# A nanobody against a Lachnobacterium bovis acetyltransferase

A tryptophan on a helix was the most distinctive residue of the site studied here, on a GNAT family acetyltransferase from Lachnobacterium bovis. Charged residues surrounded it, and a neighboring strand offered backbone hydrogen bonds. All structures and binding effects described here were computed, and none was measured.

Target sequence: MLSYDDALNLNYYKKTTFTGWMQNMRFKIAKETNENDEDVFHAWIWQGPYIFALAPKDSFLEHFEPFNEDGRRATVDWINTEFEKNPLFYDKKICR

Starting nanobody: EVQLVESGGGLVQAGGSLRLSCVASGIDIDNHGMAWYRQPPGNERDWVATIYSETTRYADSVKGRFTVSRDNAKNTLYLQMNSLEPEDTATYYCWDTRNGIWGQGTLVTVSS

Predicted complex (target, then binder):
Amino acid sequence: MLSYDDALNLNYYKKTTFTGWMQNMRFKIAKETNENDEDVFHAWIWQGPYIFALAPKDSFLEHFEPFNEDGRRATVDWINTEFEKNPLFYDKKICR
Amino acid sequence: EVQLVESGGGLVQAGGSLRLSCVASGIDIDNHGMAWYRQPPGNERDWVATIYSETTRYADSVKGRFTVSRDNAKNTLYLQMNSLEPEDTATYYCWDTRNGIWGQGTLVTVSS
């Protein structure tokens, strides 16, 4: 599970994205500015093994939160929720 | 295109109740993450409640008083607000977590 402390704080997202994975799930979190000149978190998750640039675009689950501490925590909560509920994100061939 | 239109705001006395609606178009809100935020006069937008995959979450300041829900047939998000207090006075916005879109807001004024 991704913790709130594992994710970058707000200042790092001004210049940096955060990518990672949990088993067969990959994720990316970035700051974007929307059409209303508002900063948001944009998050993607997809099934591995593809890096973000190579993943099929229609395979992304996407999520947006306001760019503040509440939004940062909600983004982490979303990633963990999707990981827990989707068996395709687990390494199904790890057995025996 | 995604559009969110809030309604149901107004003037209400402390202790009263109000139900806000957010009608979505351009998306199907079924299994979609939706949230309510509020902006008190002169302040930043604060998180109020989220509904995602039948799970609901609430800010501590509203827990037990507010209930978020949705009607998928009407593509509408609701916020039932009970036991309203003057500090609940704010413009209430719905937020679409899938597309990162705000509604235009609906003003709630709670008088003492």

Numbering runs sequentially along each chain rather than following an antibody scheme. Every swap was made in the binder, and each mutant was compared with the baseline, the best design up to that point.

At the start, the binder's CDR2 loop faced the helix: Tyr52 met target Trp78, Thr81 and Glu82, Ser53 hydrogen-bonded to target Lys85, and Arg57 formed a salt bridge with target Asp77. In CDR3, Trp95 and Thr97 hydrogen-bonded to the backbone of target Phe64 on the strand. Framework residues Tyr37 and Trp102 rested against target Pro66, and Trp47 against target Asp70.

## CDR3 and CDR1 beside the strand

The first mutant, with tyrosine in place of Arg98 and tryptophan in place of Asn99, was strongly disfavored by the calculation. Both original CDR3 residues had grazed target Phe64, and Arg98 also approached Glu62. The mutant had no reliable docked position, so extra aromatic surface did not translate into identifiable packing.

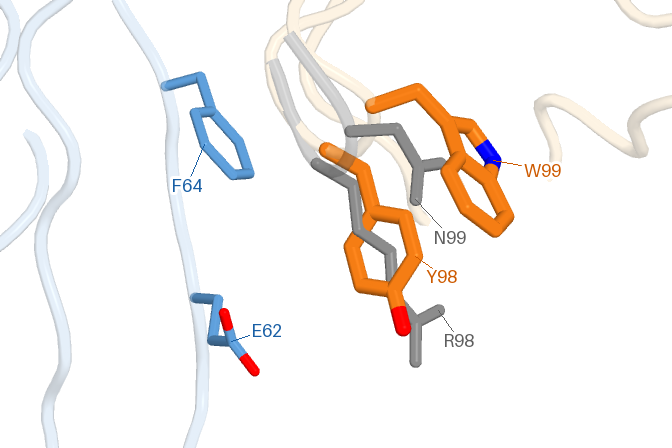
Tyrosine in place of Arg98 and tryptophan in place of Asn99 near target Glu62 and Phe64, with old side chains gray, new ones orange and target residues blue. These views use one predicted model apiece and draw its polar contacts as dashes; the text counts only contacts that most of the models share.

Glycine in place of Thr97, with alanine in place of Gly100, came out ahead in the prediction. Position 97 stopped packing on target His63 but kept its backbone hydrogen bond to Phe64, which needs no side chain. Ala100 packed on Phe64, which glycine had only skimmed, plausibly through its added methyl group. Binder Tyr52 also shifted, exchanging hydrogen bonds to target Trp78 and Glu82 for one to the Ala74 backbone. Both swaps entered the baseline.

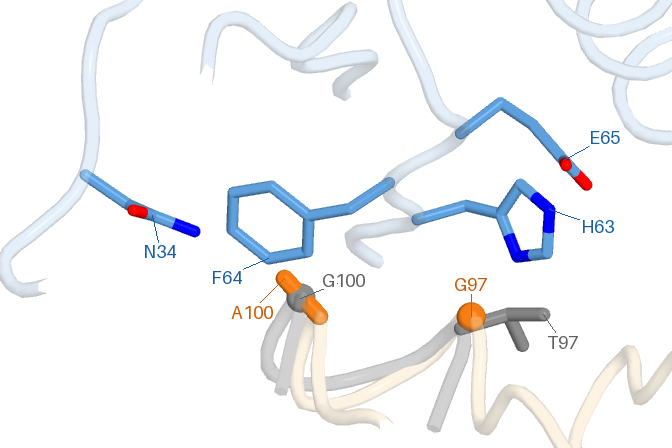
Glycine in place of Thr97 and alanine in place of Gly100, with target Asn34, His63, Phe64 and Glu65.

With valine in place of Asn31 and glutamine in place of Gly97, the modelled interaction got weaker. Position 31, in CDR1, had no steady contact either way. Gln97 kept the backbone bond, packed on target His63 and hydrogen-bonded to Glu65, while binder Tyr52 returned to its earlier partners. These added contacts did not explain the decline.

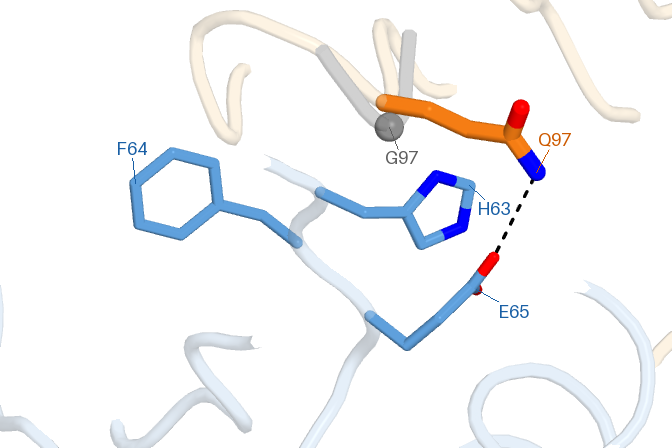
Glutamine in place of Gly97, with target His63, Phe64 and Glu65.

Serine in place of Gly33, together with tyrosine in place of Arg98, was far inferior by the score. Gly33, in CDR1, had lain just within reach of target His63, and Arg98 had brushed the strand from Glu62 to Phe64. No convincing complex emerged. Tyr98 had now appeared in two such mutants, although never alone.

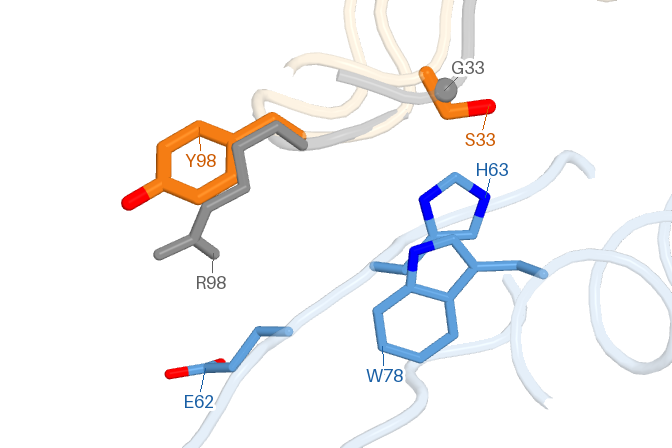
Tyrosine in place of Arg98 and serine in place of Gly33, with target Glu62, His63 and Trp78.

## CDR2 on the helix

Isoleucine in place of Tyr52 and tryptophan in place of Ser53 were together computed to be favorable. Ile52 gave up tyrosine's hydrogen bond to target Ala74 and its packing on Asp77, but stayed against Trp78 and Thr81. Where serine had scarcely reached target Lys85, Trp53 packed on Lys85 and Glu82 and hydrogen-bonded to Glu82. An indole suits such neighbors, because its face can cover their aliphatic stems while its NH donates a hydrogen bond. Binder Glu54 also gained a salt bridge to target Lys85. The pair was carried forward.

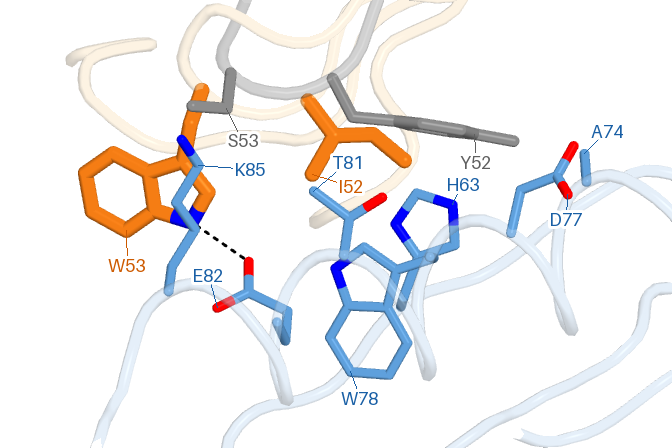
Isoleucine in place of Tyr52 and tryptophan in place of Ser53, with target residues including Asp77, Trp78, Thr81, Glu82 and Lys85.

## The loops across strand and helix

The mutant with lysine in place of Gly33 and isoleucine in place of Arg98 fell far behind in the prediction. The original residues had only light contacts, Gly33 with target His63 and Arg98 along Leu61 to Phe64, yet the mutant could not be placed reliably. Such residues may matter through loop shape or the space they leave free.

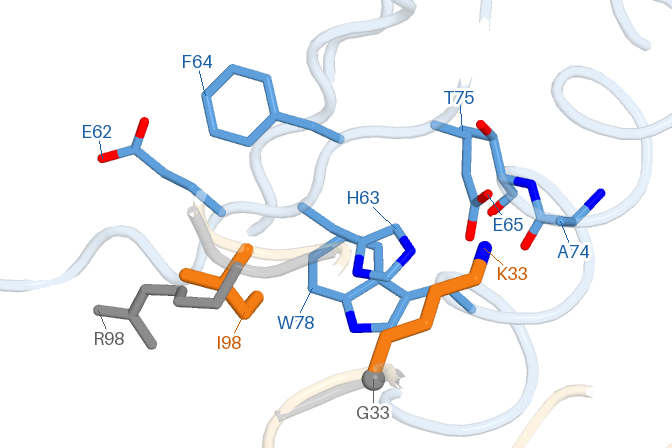
Lysine in place of Gly33 and isoleucine in place of Arg98, overlaid on the baseline pose near target Glu62, His63, Phe64 and Trp78.

Asparagine in place of Gly33 and tyrosine in place of Gly97 made the modelled interaction much weaker. One glycine had sat beside target His63 and the other had bonded to the Phe64 backbone. The mutant's position was uncertain, but crowding against the strand was a plausible cause.

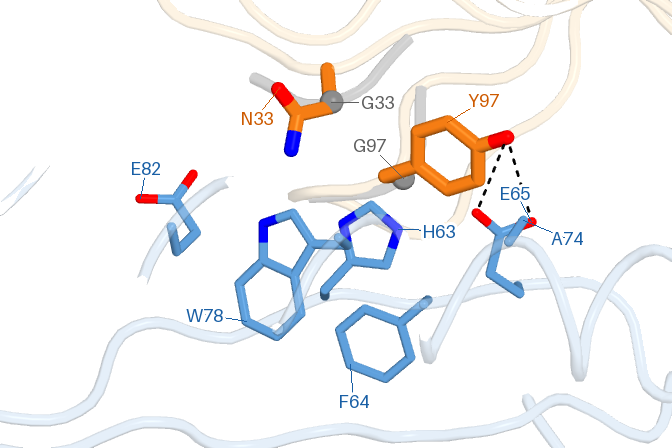
Tyrosine in place of Gly97 and asparagine in place of Gly33, with target residues including His63, Phe64, Glu65 and Trp78.

Leucine in place of Gly33, combined with asparagine in place of Trp53, was heavily disfavored by the calculation. No dependable binding mode remained. The swaps added bulk near target His63 and removed the ring covering Glu82 and Lys85, and either could have been responsible.

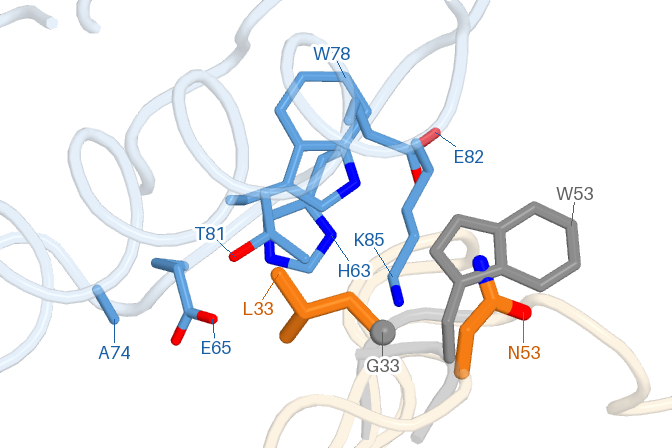
Asparagine in place of Trp53 and leucine in place of Gly33, overlaid on the baseline pose near target His63, Trp78, Glu82 and Lys85.

A mutant carrying leucine in place of Ile52 and glutamate in place of Gly97 was markedly inferior by the score, and its docking was unresolved. Leucine altered the branching of the side chain lying on target Trp78 and Thr81. Glutamate brought a negative charge to the strand, where target Glu65 might have repelled it.

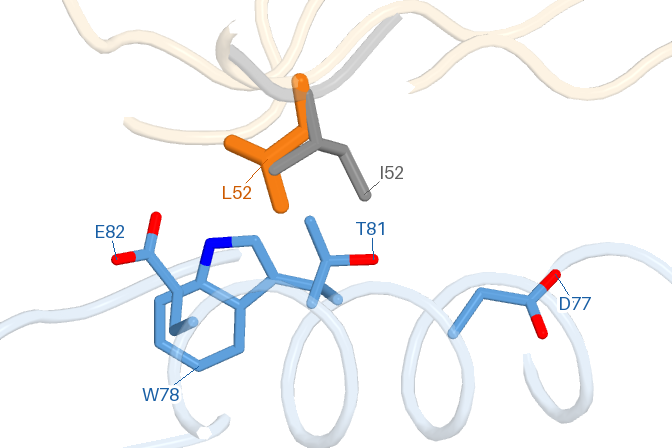
Leucine in place of Ile52, overlaid on the baseline pose with target Asp77, Trp78, Thr81 and Glu82.

Tyrosine in place of Trp53, with glutamate in place of Gly97 again, was computed to be very unfavorable. Neither tryptophan's hold on target Glu82 and Lys85 nor the backbone bond to Phe64 could be traced to a credible new arrangement. Because Glu97 was present, the result said little about tyrosine itself.

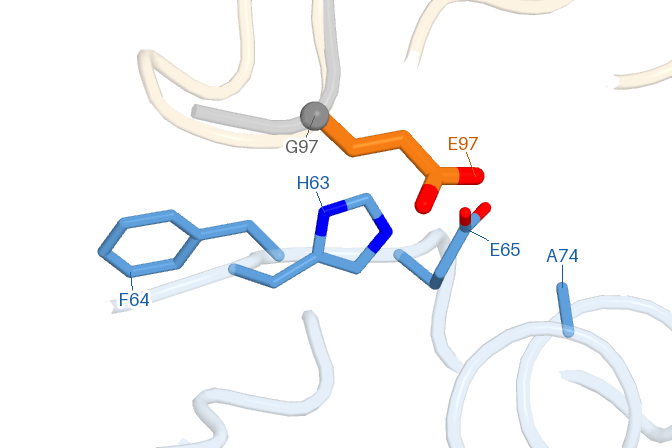
Glutamate in place of Gly97, overlaid on the baseline pose with target His63, Phe64, Glu65 and Ala74.

The calculation strongly disfavored leucine in place of Gly33 paired with lysine in place of Asn99. Their slight contacts with target His63 and Phe64 gave way to an ill-defined complex. Binder Trp53 was retained this time, which added to the suspicion that position 33 had little room.

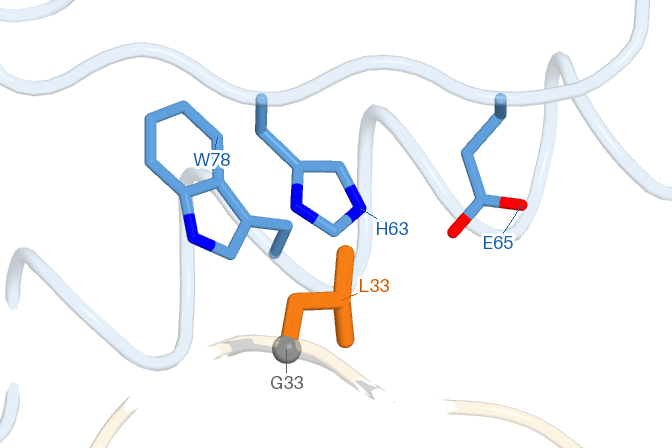
Leucine in place of Gly33, overlaid on the baseline pose with target His63, Glu65 and Trp78.

With tyrosine in place of Asn31 and proline in place of Trp53, the design came out far behind in the prediction and lacked a trustworthy pose. Asn31 had only grazed target Glu82, whereas Trp53 had packed and hydrogen-bonded there. Proline cannot donate that bond and may also have distorted CDR2.

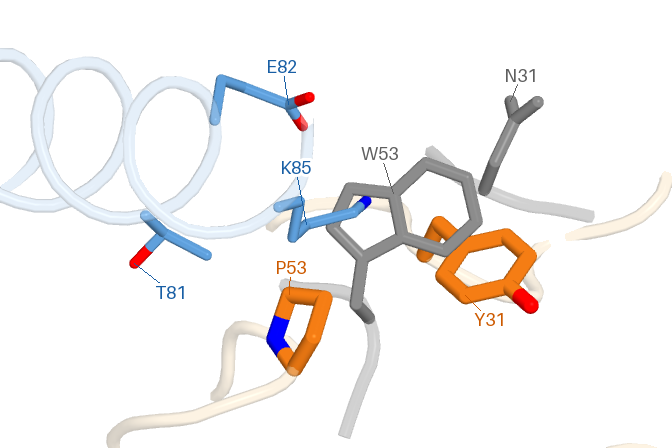
Proline in place of Trp53 and tyrosine in place of Asn31, with target Thr81, Glu82 and Lys85.

## The rim and center of the interface

Serine in place of Thr55, with histidine in place of Asn99, was superior by the score. In CDR2, Ser55 kept a faint contact with target Thr81 and lost one with Lys85, while His99 no longer brushed Phe64. Elsewhere, binder Ile52 gained packing on target Asp77, and binder Trp47 lost a backbone hydrogen bond to target Asp70. These small shifts offered no clear explanation. Both swaps joined the baseline.

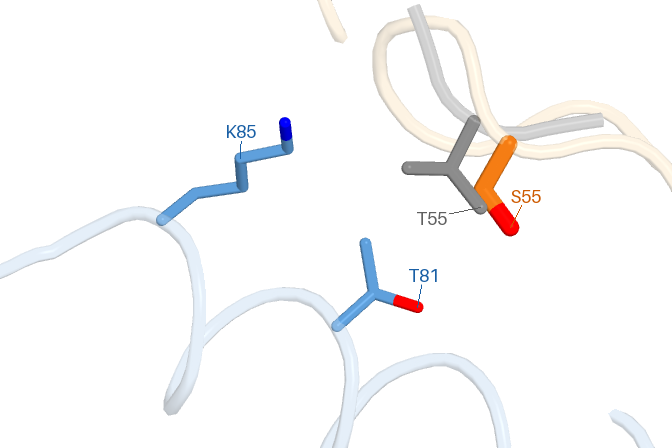
Serine in place of Thr55, with target Thr81 and Lys85.

The modelled interaction got much weaker with histidine in place of Arg98 and asparagine in place of Ala100. The mutant found no well-defined seat on the target. It had lost both the arginine skirting the strand and the small nonpolar group against target Phe64, so the cause remained ambiguous.

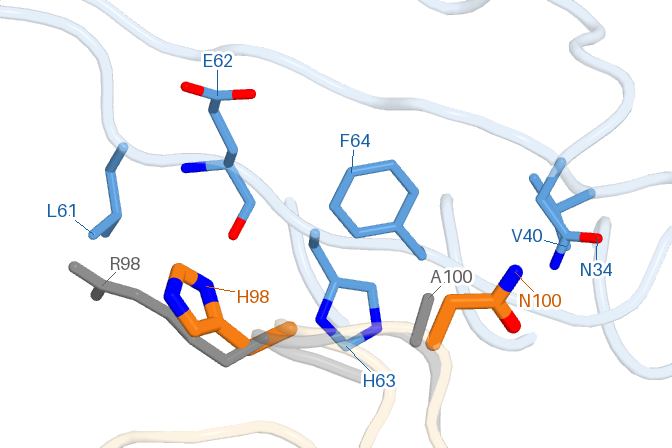
Histidine in place of Arg98 and asparagine in place of Ala100, overlaid on the baseline pose near target Leu61, Glu62, His63 and Phe64.

Tyrosine in place of Ile52 and serine in place of Trp53, which restored the starting pair, were strongly disfavored by the calculation. Tyr52 hydrogen-bonded to target Glu65 and the Ala74 backbone but no longer packed on Thr81. Ser53 hardly reached target Lys85, the contacts with Glu82 vanished, and binder Glu54 lost its salt bridge. The new hydrogen bonds apparently could not compensate for the lost coverage of the helix.

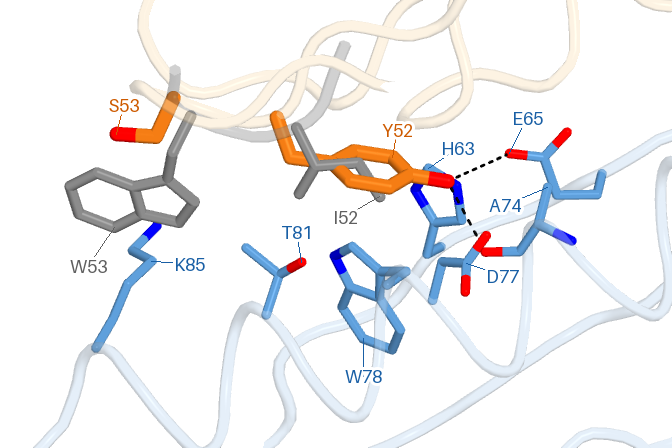
Tyrosine in place of Ile52 and serine in place of Trp53, with target residues including Glu65, Ala74, Trp78, Thr81 and Lys85.

Glutamate in place of Gly33 and lysine in place of Trp53 were computed to be highly unfavorable, with no secure docking. Lysine could in principle pair with target Glu82, but it lacked the indole's flat face and brought a like charge toward Lys85. The added bulk near target His63 was an equally possible cause.

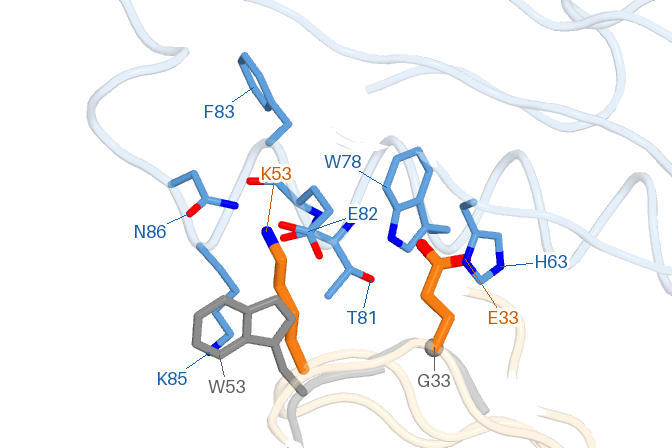
Lysine in place of Trp53 and glutamate in place of Gly33, overlaid on the baseline pose near target His63, Trp78, Glu82 and Lys85.

## What the predictions favor

The best design overall combined Ile52, Trp53, Ser55, Gly97, His99 and Ala100. It came out far ahead of the starting nanobody in the prediction, with moderate confidence in its interface.

Final nanobody: EVQLVESGGGLVQAGGSLRLSCVASGIDIDNHGMAWYRQPPGNERDWVATIIWESTRYADSVKGRFTVSRDNAKNTLYLQMNSLEPEDTATYYCWDGRHAIWGQGTLVTVSS

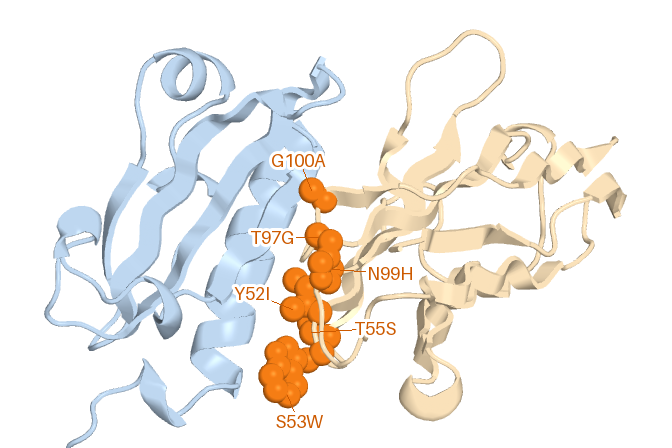
The final complex, with the target pale blue, the binder pale orange and side chains differing from the start as orange spheres.

On the helix, the predictions favor binder Ile52 against target Asp77, Trp78 and Thr81, beside the broad, hydrogen-bonding ring of Trp53 over target Glu82 and Lys85. Binder Glu54 and Arg57 supply opposite charges for target Lys85 and Asp77.

On the strand, they favor backbone pairing through binder Gly97 and a small nonpolar Ala100 against target Phe64. Binder Trp95, Tyr37 and Trp102 provide aromatic packing around target Pro66, and Trp47 covers target Asp70, although these were never varied.

Swaps always came in pairs, so individual effects remain inferences. With that limit, the predictions argue against any side chain at binder position 33, long or acidic ones at 97, and replacement of Trp53 or Arg98. They favor a binder that covers the helix broadly and keeps small residues where its loops lie closest to the strand.